Target, a RelE/ParE family toxin from a type II toxin-antitoxin system of Eubacteriales: MPDTQLVLLTPAWEDIDRISDLHLMLVGSRSAEEITDRLLDTISLLAEQPYMGALHPDAFLAQHQYRKLICGNYVCIYKVIGQTVYVYRIVDGRTDYPKLLR

Starting design, a 94-residue minibinder: SEEEKEELQERFEGILEHLEKVLRFTNSQANNFLKMPKSDRRAMRRFHRNQHALLRALEKAIEANGVEENKRKIEELEKQFEELDAELDRLAAQ

This is the structural model for those sequences.
């Protein structure tokens, strides 16, 4: 049984809360719930298919084995180390987020 | 009106489905709770606490609007939220 563990690091948990709060404030409670559900569903897929996200196209991030998985306007930045997926950040893909990971 | 109650029931059911999904996700992470650094544990518990507050707000809205069809689901979900809180407390106190 290939049991891949899924671990969210502190910034990833905080990112989910921040994104939910942003949607609540700008759109409404239904949007906050829907985006949270989509993020959790997307992240959960990594436990079954750890490599479904591509290596990050930024050369530095790719060298450090960061992968990205897209969820709408957001990007899940993660690594696979052993049998564990570590989710580092969930960020707006339209921002210069690779700078935050260097 | 009955139309207004049906619309509220649909909305409340959507919130319940959301909370069920969130709880399943958080429960799946509890298996790794002791392996987490303390900052990760706090972040996870903050997320869970925020979702529990949404459930409590839903409980109040259902009482205020007399939408009784959801009462059983809410009681079961509240129990599950409290059980997870208690489990995480026991793990943290090790």
């Amino acid at each position: 049984m290939p049991d891949t563990q899924l671990v969210l690091l502190t910034p990833a948990w905080e990112d989910i809360d921040r994104i939910s709060d942003l949607h609540l404030m700008l759109v409404g409670s239904r949007s906050a719930e829907e985006i949270t559900d989509r993020l959790l569903d997307t992240i959960s897929l990594l436990a079954e298919q750890p490599y479904m996200g591509a290596l990050h196209p930024d050369a530095f991030l790719a060298q450090h084995q960061y992968r990205k998985l897209i969820c709408g306007n957001y990007v899940c930045i993660y690594k696979v180390i052993g049998q564990t997926v570590y989710v580092y950040r969930i960020v707006d893909g339209r921002t210069d987020y690779p700078k935050l990971l260097r | 009106s009955e139309e207004e109650k049906e619309e509220l029931q649909e909305r409340f059911e959507g919130i319940l489905e959301h909370l069920e999904k969130v709880l399943r996700f958080t429960n799946s992470q509890a298996n790794n709770f002791l392996k987490m650094p303390k900052s990760d544990r706090r972040a996870m518990r903050r997320f869970h606490r925020n979702q529990h507050a949404l459930l409590r707000a839903l409980e109040k809205a259902i009482e205020a609007n007399g939408v009784e069809e959801n009462k059983r689901k809410i009681e079961e979900l509240e129990k599950q939220f409290e059980e997870l809180d208690a489990e995480l407390d026991r793990l943290a106190a090790q």

The site on the target spans a strand (Q5 to L8), the loop residue L9 and a helical surface. Its nonpolar middle includes L8, W13 and L40, and E33, D37 and D41 form an acidic edge. The binder meets it with two helices joined by a short loop. All structures and outcomes here are computed predictions, untested by experiment.

The first variant, S39D, scores below the starting design. At the start of binder helix 2, S39 hydrogen-bonds to target T10 through both backbone and side chain. With aspartate, the model cannot place the binder reliably. A likely reason is that a carboxylate, unlike a hydroxyl, cannot donate a hydrogen bond.

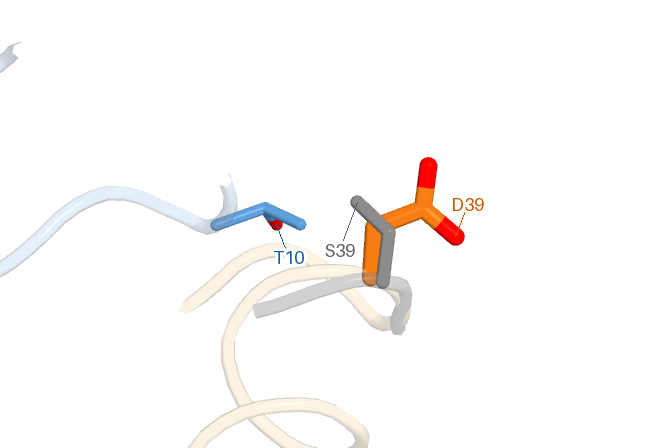
S39D beside target T10, with the old side chain gray, the new one orange and target residues blue. Only one of the repeated predictions is pictured each time, with dashes for its possible hydrogen bonds; the text goes by what most predictions agree on, which may be fewer bonds.

With R11M/V22H, predicted binding is weaker. In binder helix 1, R11 forms a salt bridge with target E33 and a hydrogen bond to target S29, despite lying near the target's positive R30. Binder V22 only grazes target L40. Methionine gives up the charge, histidine adds polar bulk, and no dependable complex emerges. Either edit could be responsible.

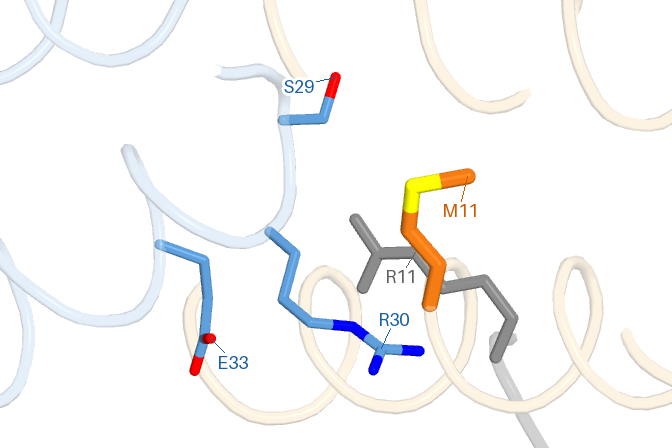
R11M with target S29, R30 and E33.

H18F also scores below the starting design. Binder H18, in helix 1, rests against target E33, T36 and D37 and hydrogen-bonds to D37. Phenylalanine leaves the binding arrangement uncertain, probably because its ring offers these acidic neighbours no hydrogen bond.

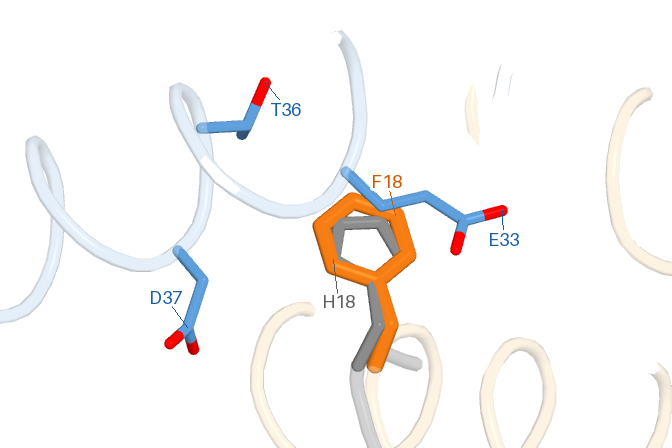
H18F with target E33, T36 and D37.

K35I improves the modelled interface and becomes the running best. At the end of binder helix 1, lysine and isoleucine alike just brush target Q5. The gain appears elsewhere, as binder V22 settles against target L40. A small shift in seating may be involved, but the local contacts do not explain it.

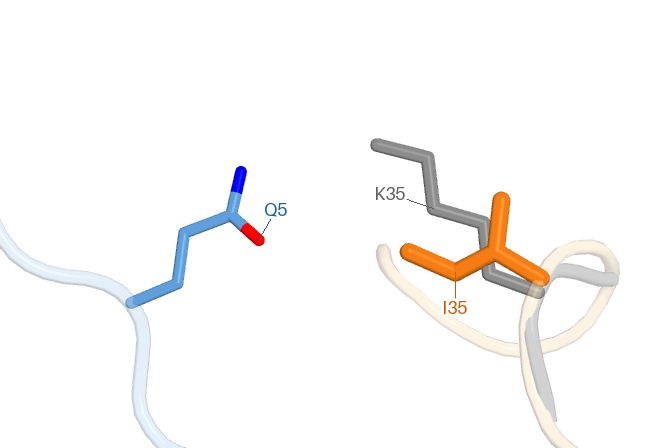
K35I beside target Q5.

Under V22R, predicted binding is much weaker. The binder's valine now sits against target L40, and arginine in its place yields no trustworthy complex. A long, charged side chain probably fits poorly on this nonpolar spot, as the polar histidine may have earlier.

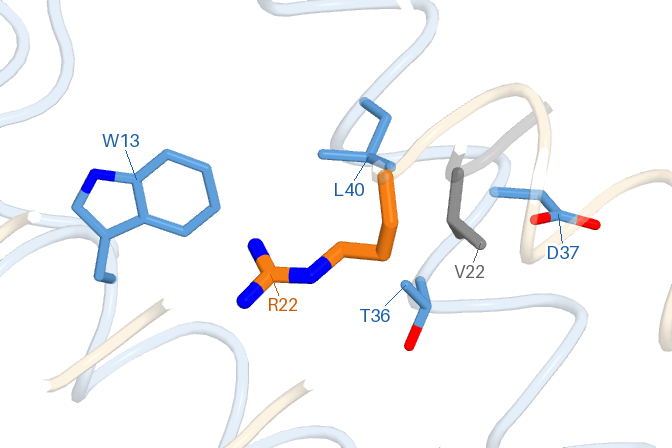
V22R overlaid on the earlier pose, with target W13, T36, D37 and L40.

P37T scores far above the running best and replaces it. Neither residue at this binder loop position keeps contact with the target, but nearby binder I35 now lies against target Q5 and V7. Removing proline's backbone constraint may let the end of helix 1 approach the strand. A residue can thus matter without touching the target.

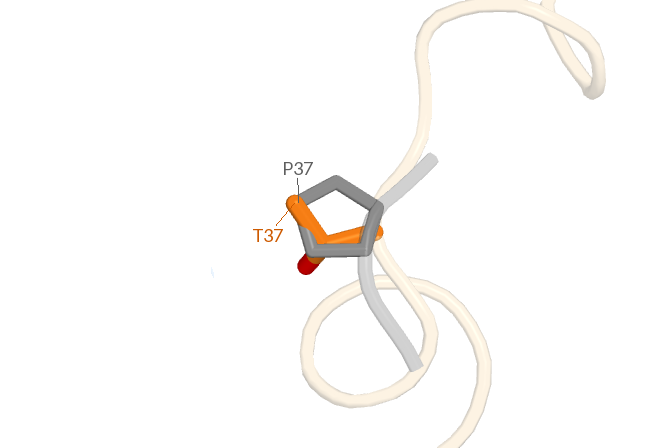
P37T, with no target residue near enough to draw.

With M44F, the modelled interface deteriorates sharply. Binder M44, in helix 2, leans on target W13, and with phenylalanine the model finds no reliable placement. A rigid ring may be harder to accommodate than flexible methionine in this particular design, though there are no new contacts to check that against.

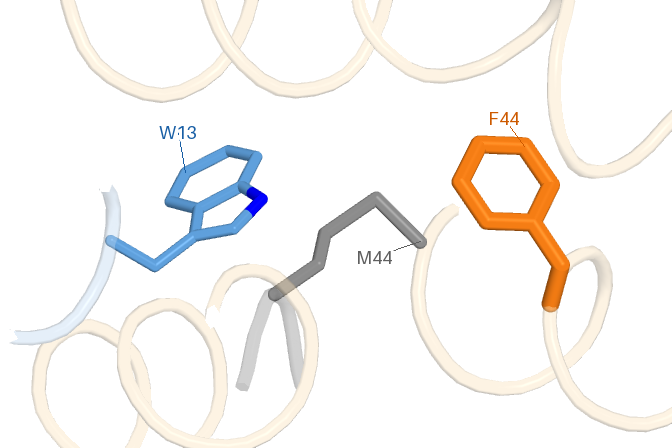
M44F overlaid on the earlier pose, with target W13.

S39D, now on the K35I/P37T background, scores far below the running best. Again the binder serine's hydrogen bonds to target T10 give way to an uncertain complex. The repeat supports a need for a small hydroxyl here.

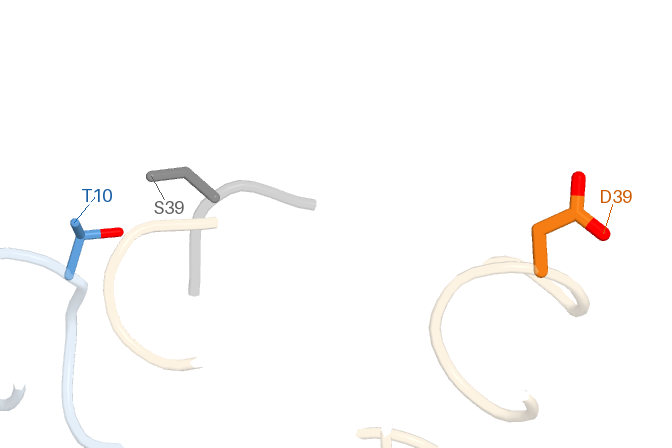
S39D overlaid on the earlier pose, with target T10.

Predicted binding is weaker for D40E. Binder D40, in helix 2, touches target L9 and makes several hydrogen bonds to target T10. Glutamate keeps the L9 contact and the bond from its own backbone but loses the others, and binder Q29 loses its bond to the backbone of target L8. The charge is unchanged, so the extra carbon probably carries the carboxylate out of position.

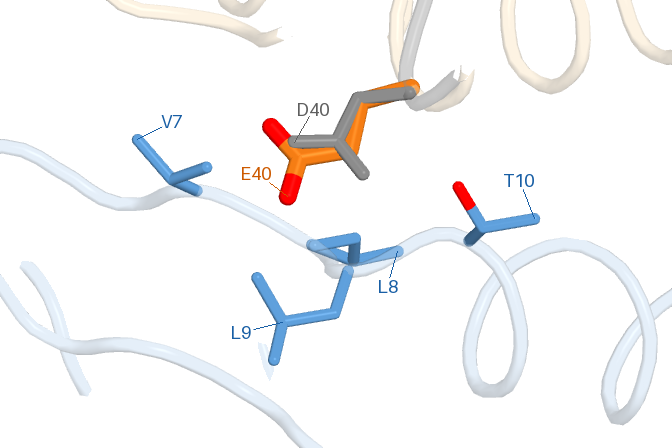
D40E with target V7, L8, L9 and T10.

Q29V/N32S scores above the running best and is carried forward. In binder helix 1, Q29 hydrogen-bonds to the backbone of target L6 and L8 and rests on target W13, whereas valine hardly reaches them. At binder position 32, serine keeps asparagine's bond to the L6 backbone but gives up target Q5 and V7. Binder M36 gains contact with V7, while binder F47 and L54 leave target I16 and E33, respectively. Smaller side chains may let the binder seat differently along the strand, but neither edit can be credited alone.

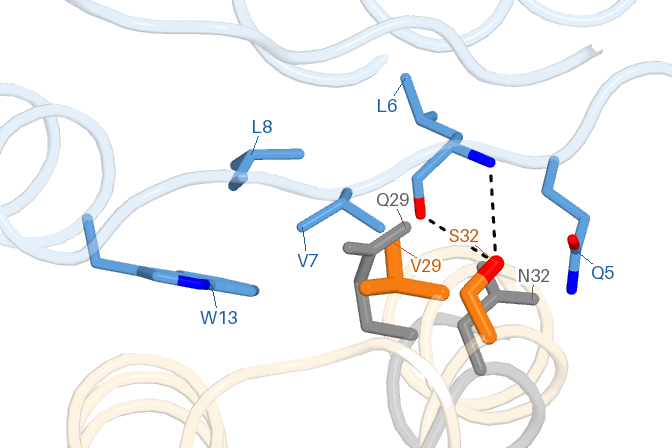
Q29V/N32S with target Q5, L6, V7, L8 and W13.

M44Y leaves predicted binding about the same, and methionine stays. Tyrosine also rests on target W13. Binder N31 gains a backbone hydrogen bond to target Q5 and binder F47 reaches target L40, while binder M36 loses target V7. These changes may roughly cancel, and this background evidently has room for a ring.

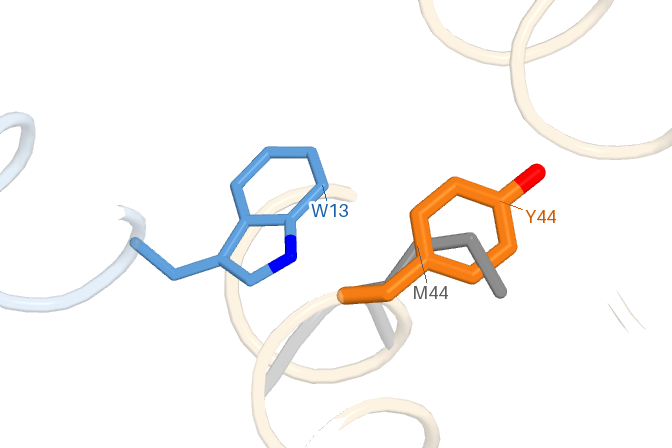
M44Y beside target W13.

The modelled interface deteriorates with M36W. In the binder loop, tryptophan keeps methionine's contact with target V7 and adds target W13. Several other contacts appear, but binder I35 comes away from target Q5 and T84. The bulky ring may displace the end of helix 1, at a cost the additions do not repay.

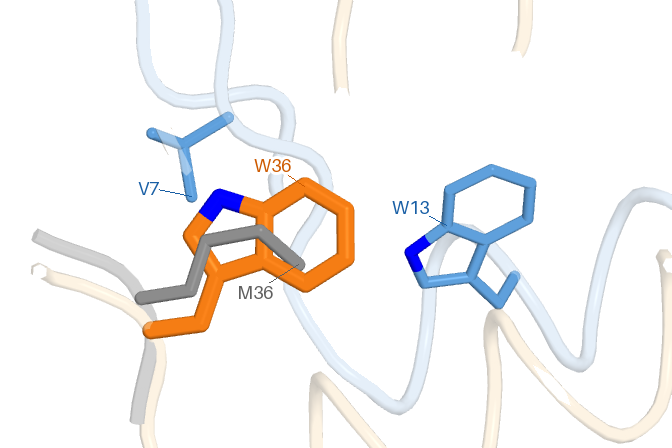
M36W with target V7 and W13.

F47L scores far below the running best. In binder helix 2, phenylalanine spans target W13 and T36, but leucine reaches only W13. Both are hydrophobic, so the ring's size and shape appear to matter.

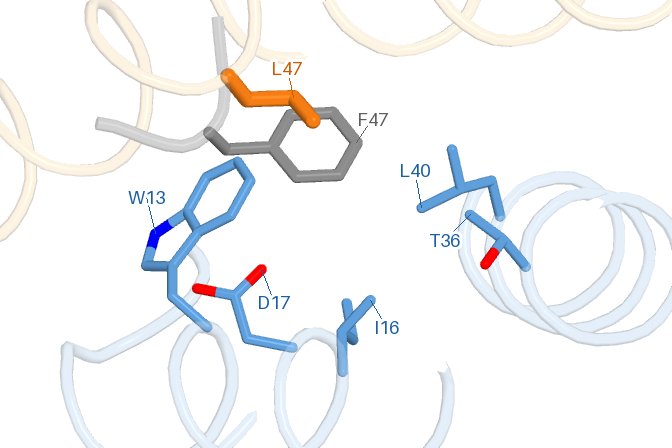
F47L with target W13, I16, D17, T36 and L40.

For F25D, predicted binding is much weaker. F25, in binder helix 1, nestles among target L8, W13, L40 and I43. With aspartate, no convincing complex forms. Removing the ring and putting a charge in a nonpolar pocket are both likely to be costly.

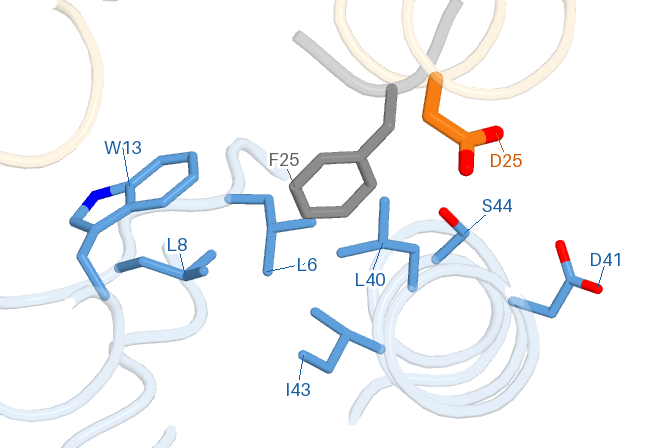
F25D overlaid on the earlier pose, with target residues including L8, W13, L40 and I43.

M44F, now with Q29V/N32S present, scores level with the running best and is not kept. Like tyrosine, it stays on target W13, while binder N31 bonds to target Q5 and binder F47 reaches target L40. The same edit was very costly earlier, so room for a ring seems to depend on how the rest of the binder sits.

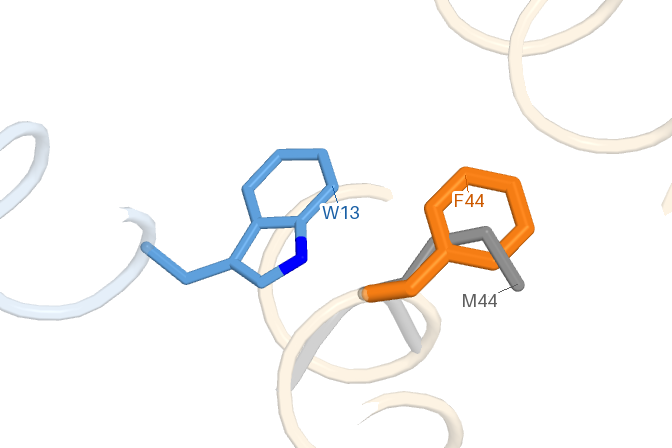
M44F beside target W13.

S32K makes the modelled interface deteriorate greatly. The binder's serine hydrogen-bonds to the backbone of target L6, whereas lysine holds no lasting contact. Binder I35 and M36 lose target T84 and V7, respectively, while helix 2 gains contacts with target I16, D17 and E33. This suggests that the long side chain tips the binder away from the strand.

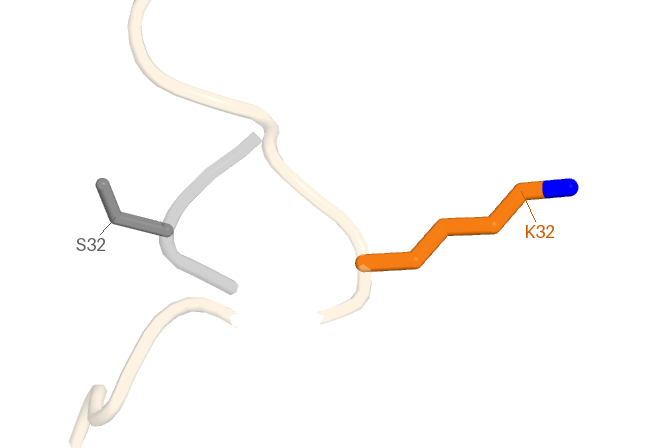
S32K with the old binder overlaid on the new pose and no target residue near enough to draw.

F25K/M44K scores far below the running best. Both binder positions normally touch target W13, and F25 also fills the pocket beside it. With two lysines, the binder's placement is unresolved. The effects cannot be separated, though together with F25D the result suggests that this nonpolar patch disfavors charge of either sign.

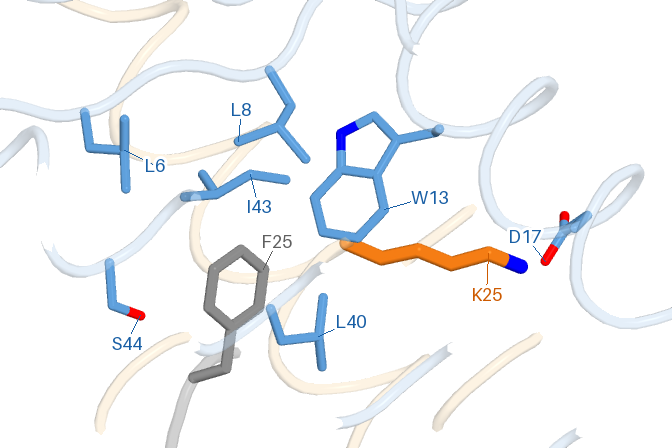
F25K overlaid on the earlier pose, with target residues including L8, W13, L40 and I43.

With K21R/D40S, predicted binding is weaker. In binder helix 1, K21 touches target D37 and D41 and forms a salt bridge with D41, while arginine pairs with D37 alone. Serine at binder position 40 keeps only its backbone bond to target T10 and loses target L9. Binder I35 and M36 also lose their strand contacts, although binder V29 gains target W13. The thinner bonding to T10 echoes D40E, but either edit may contribute.

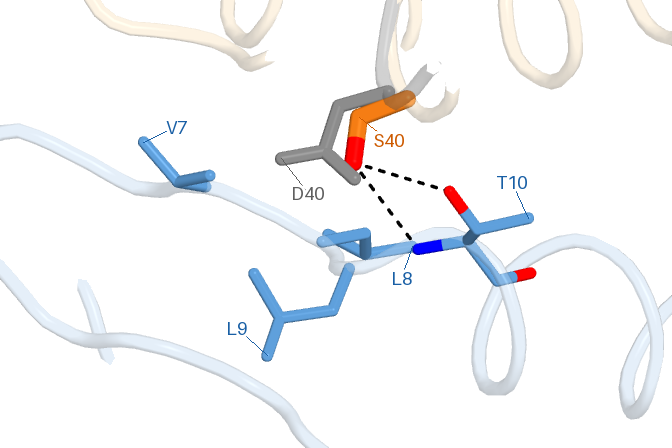
D40S with target V7, L8, L9 and T10.

The best design overall carries Q29V/N32S/K35I/P37T. It scores far above the start, and its interface is predicted with confidence.

Its sequence: SEEEKEELQERFEGILEHLEKVLRFTNSVANSFLIMTKSDRRAMRRFHRNQHALLRALEKAIEANGVEENKRKIEELEKQFEELDAELDRLAAQ

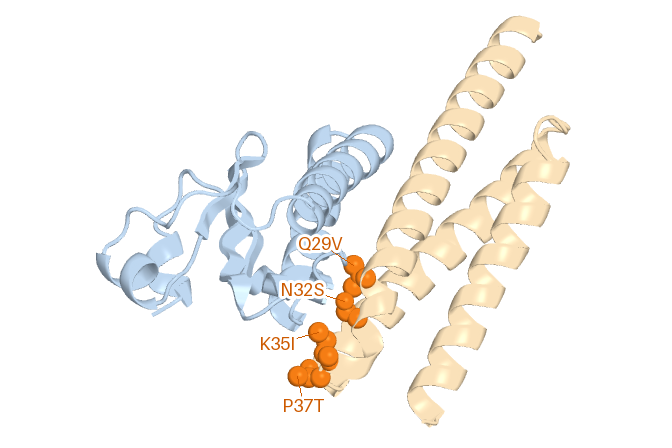
The final complex, with the target pale blue, the binder pale orange and side chains that differ from the start as orange spheres.

The predictions favor a nonpolar centre on the binder: F25 among target L8, W13, L40 and I43, F47 across target W13 and T36, and a small hydrophobic V22 on target L40. Methionine is the safest choice at binder position 44, where rings are at best neutral.

Around that centre, they favor closely fitted polar groups. Binder S39 and D40 hold target T10, and binder H18 bonds to target D37. Binder R11 and K21 pair with target E33 and D41, though neither was changed alone. Along the target's strand, the preferred binder combination is compact V29 and S32, hydrophobic I35 and M36, and threonine in place of proline at 37.

On the binder, the predictions argue against charge at 22, 25 or 39, long or bulky replacements at 32 and 36, a smaller side chain at 47, loss of hydrogen bonding at 18, and lengthening the aspartate at 40.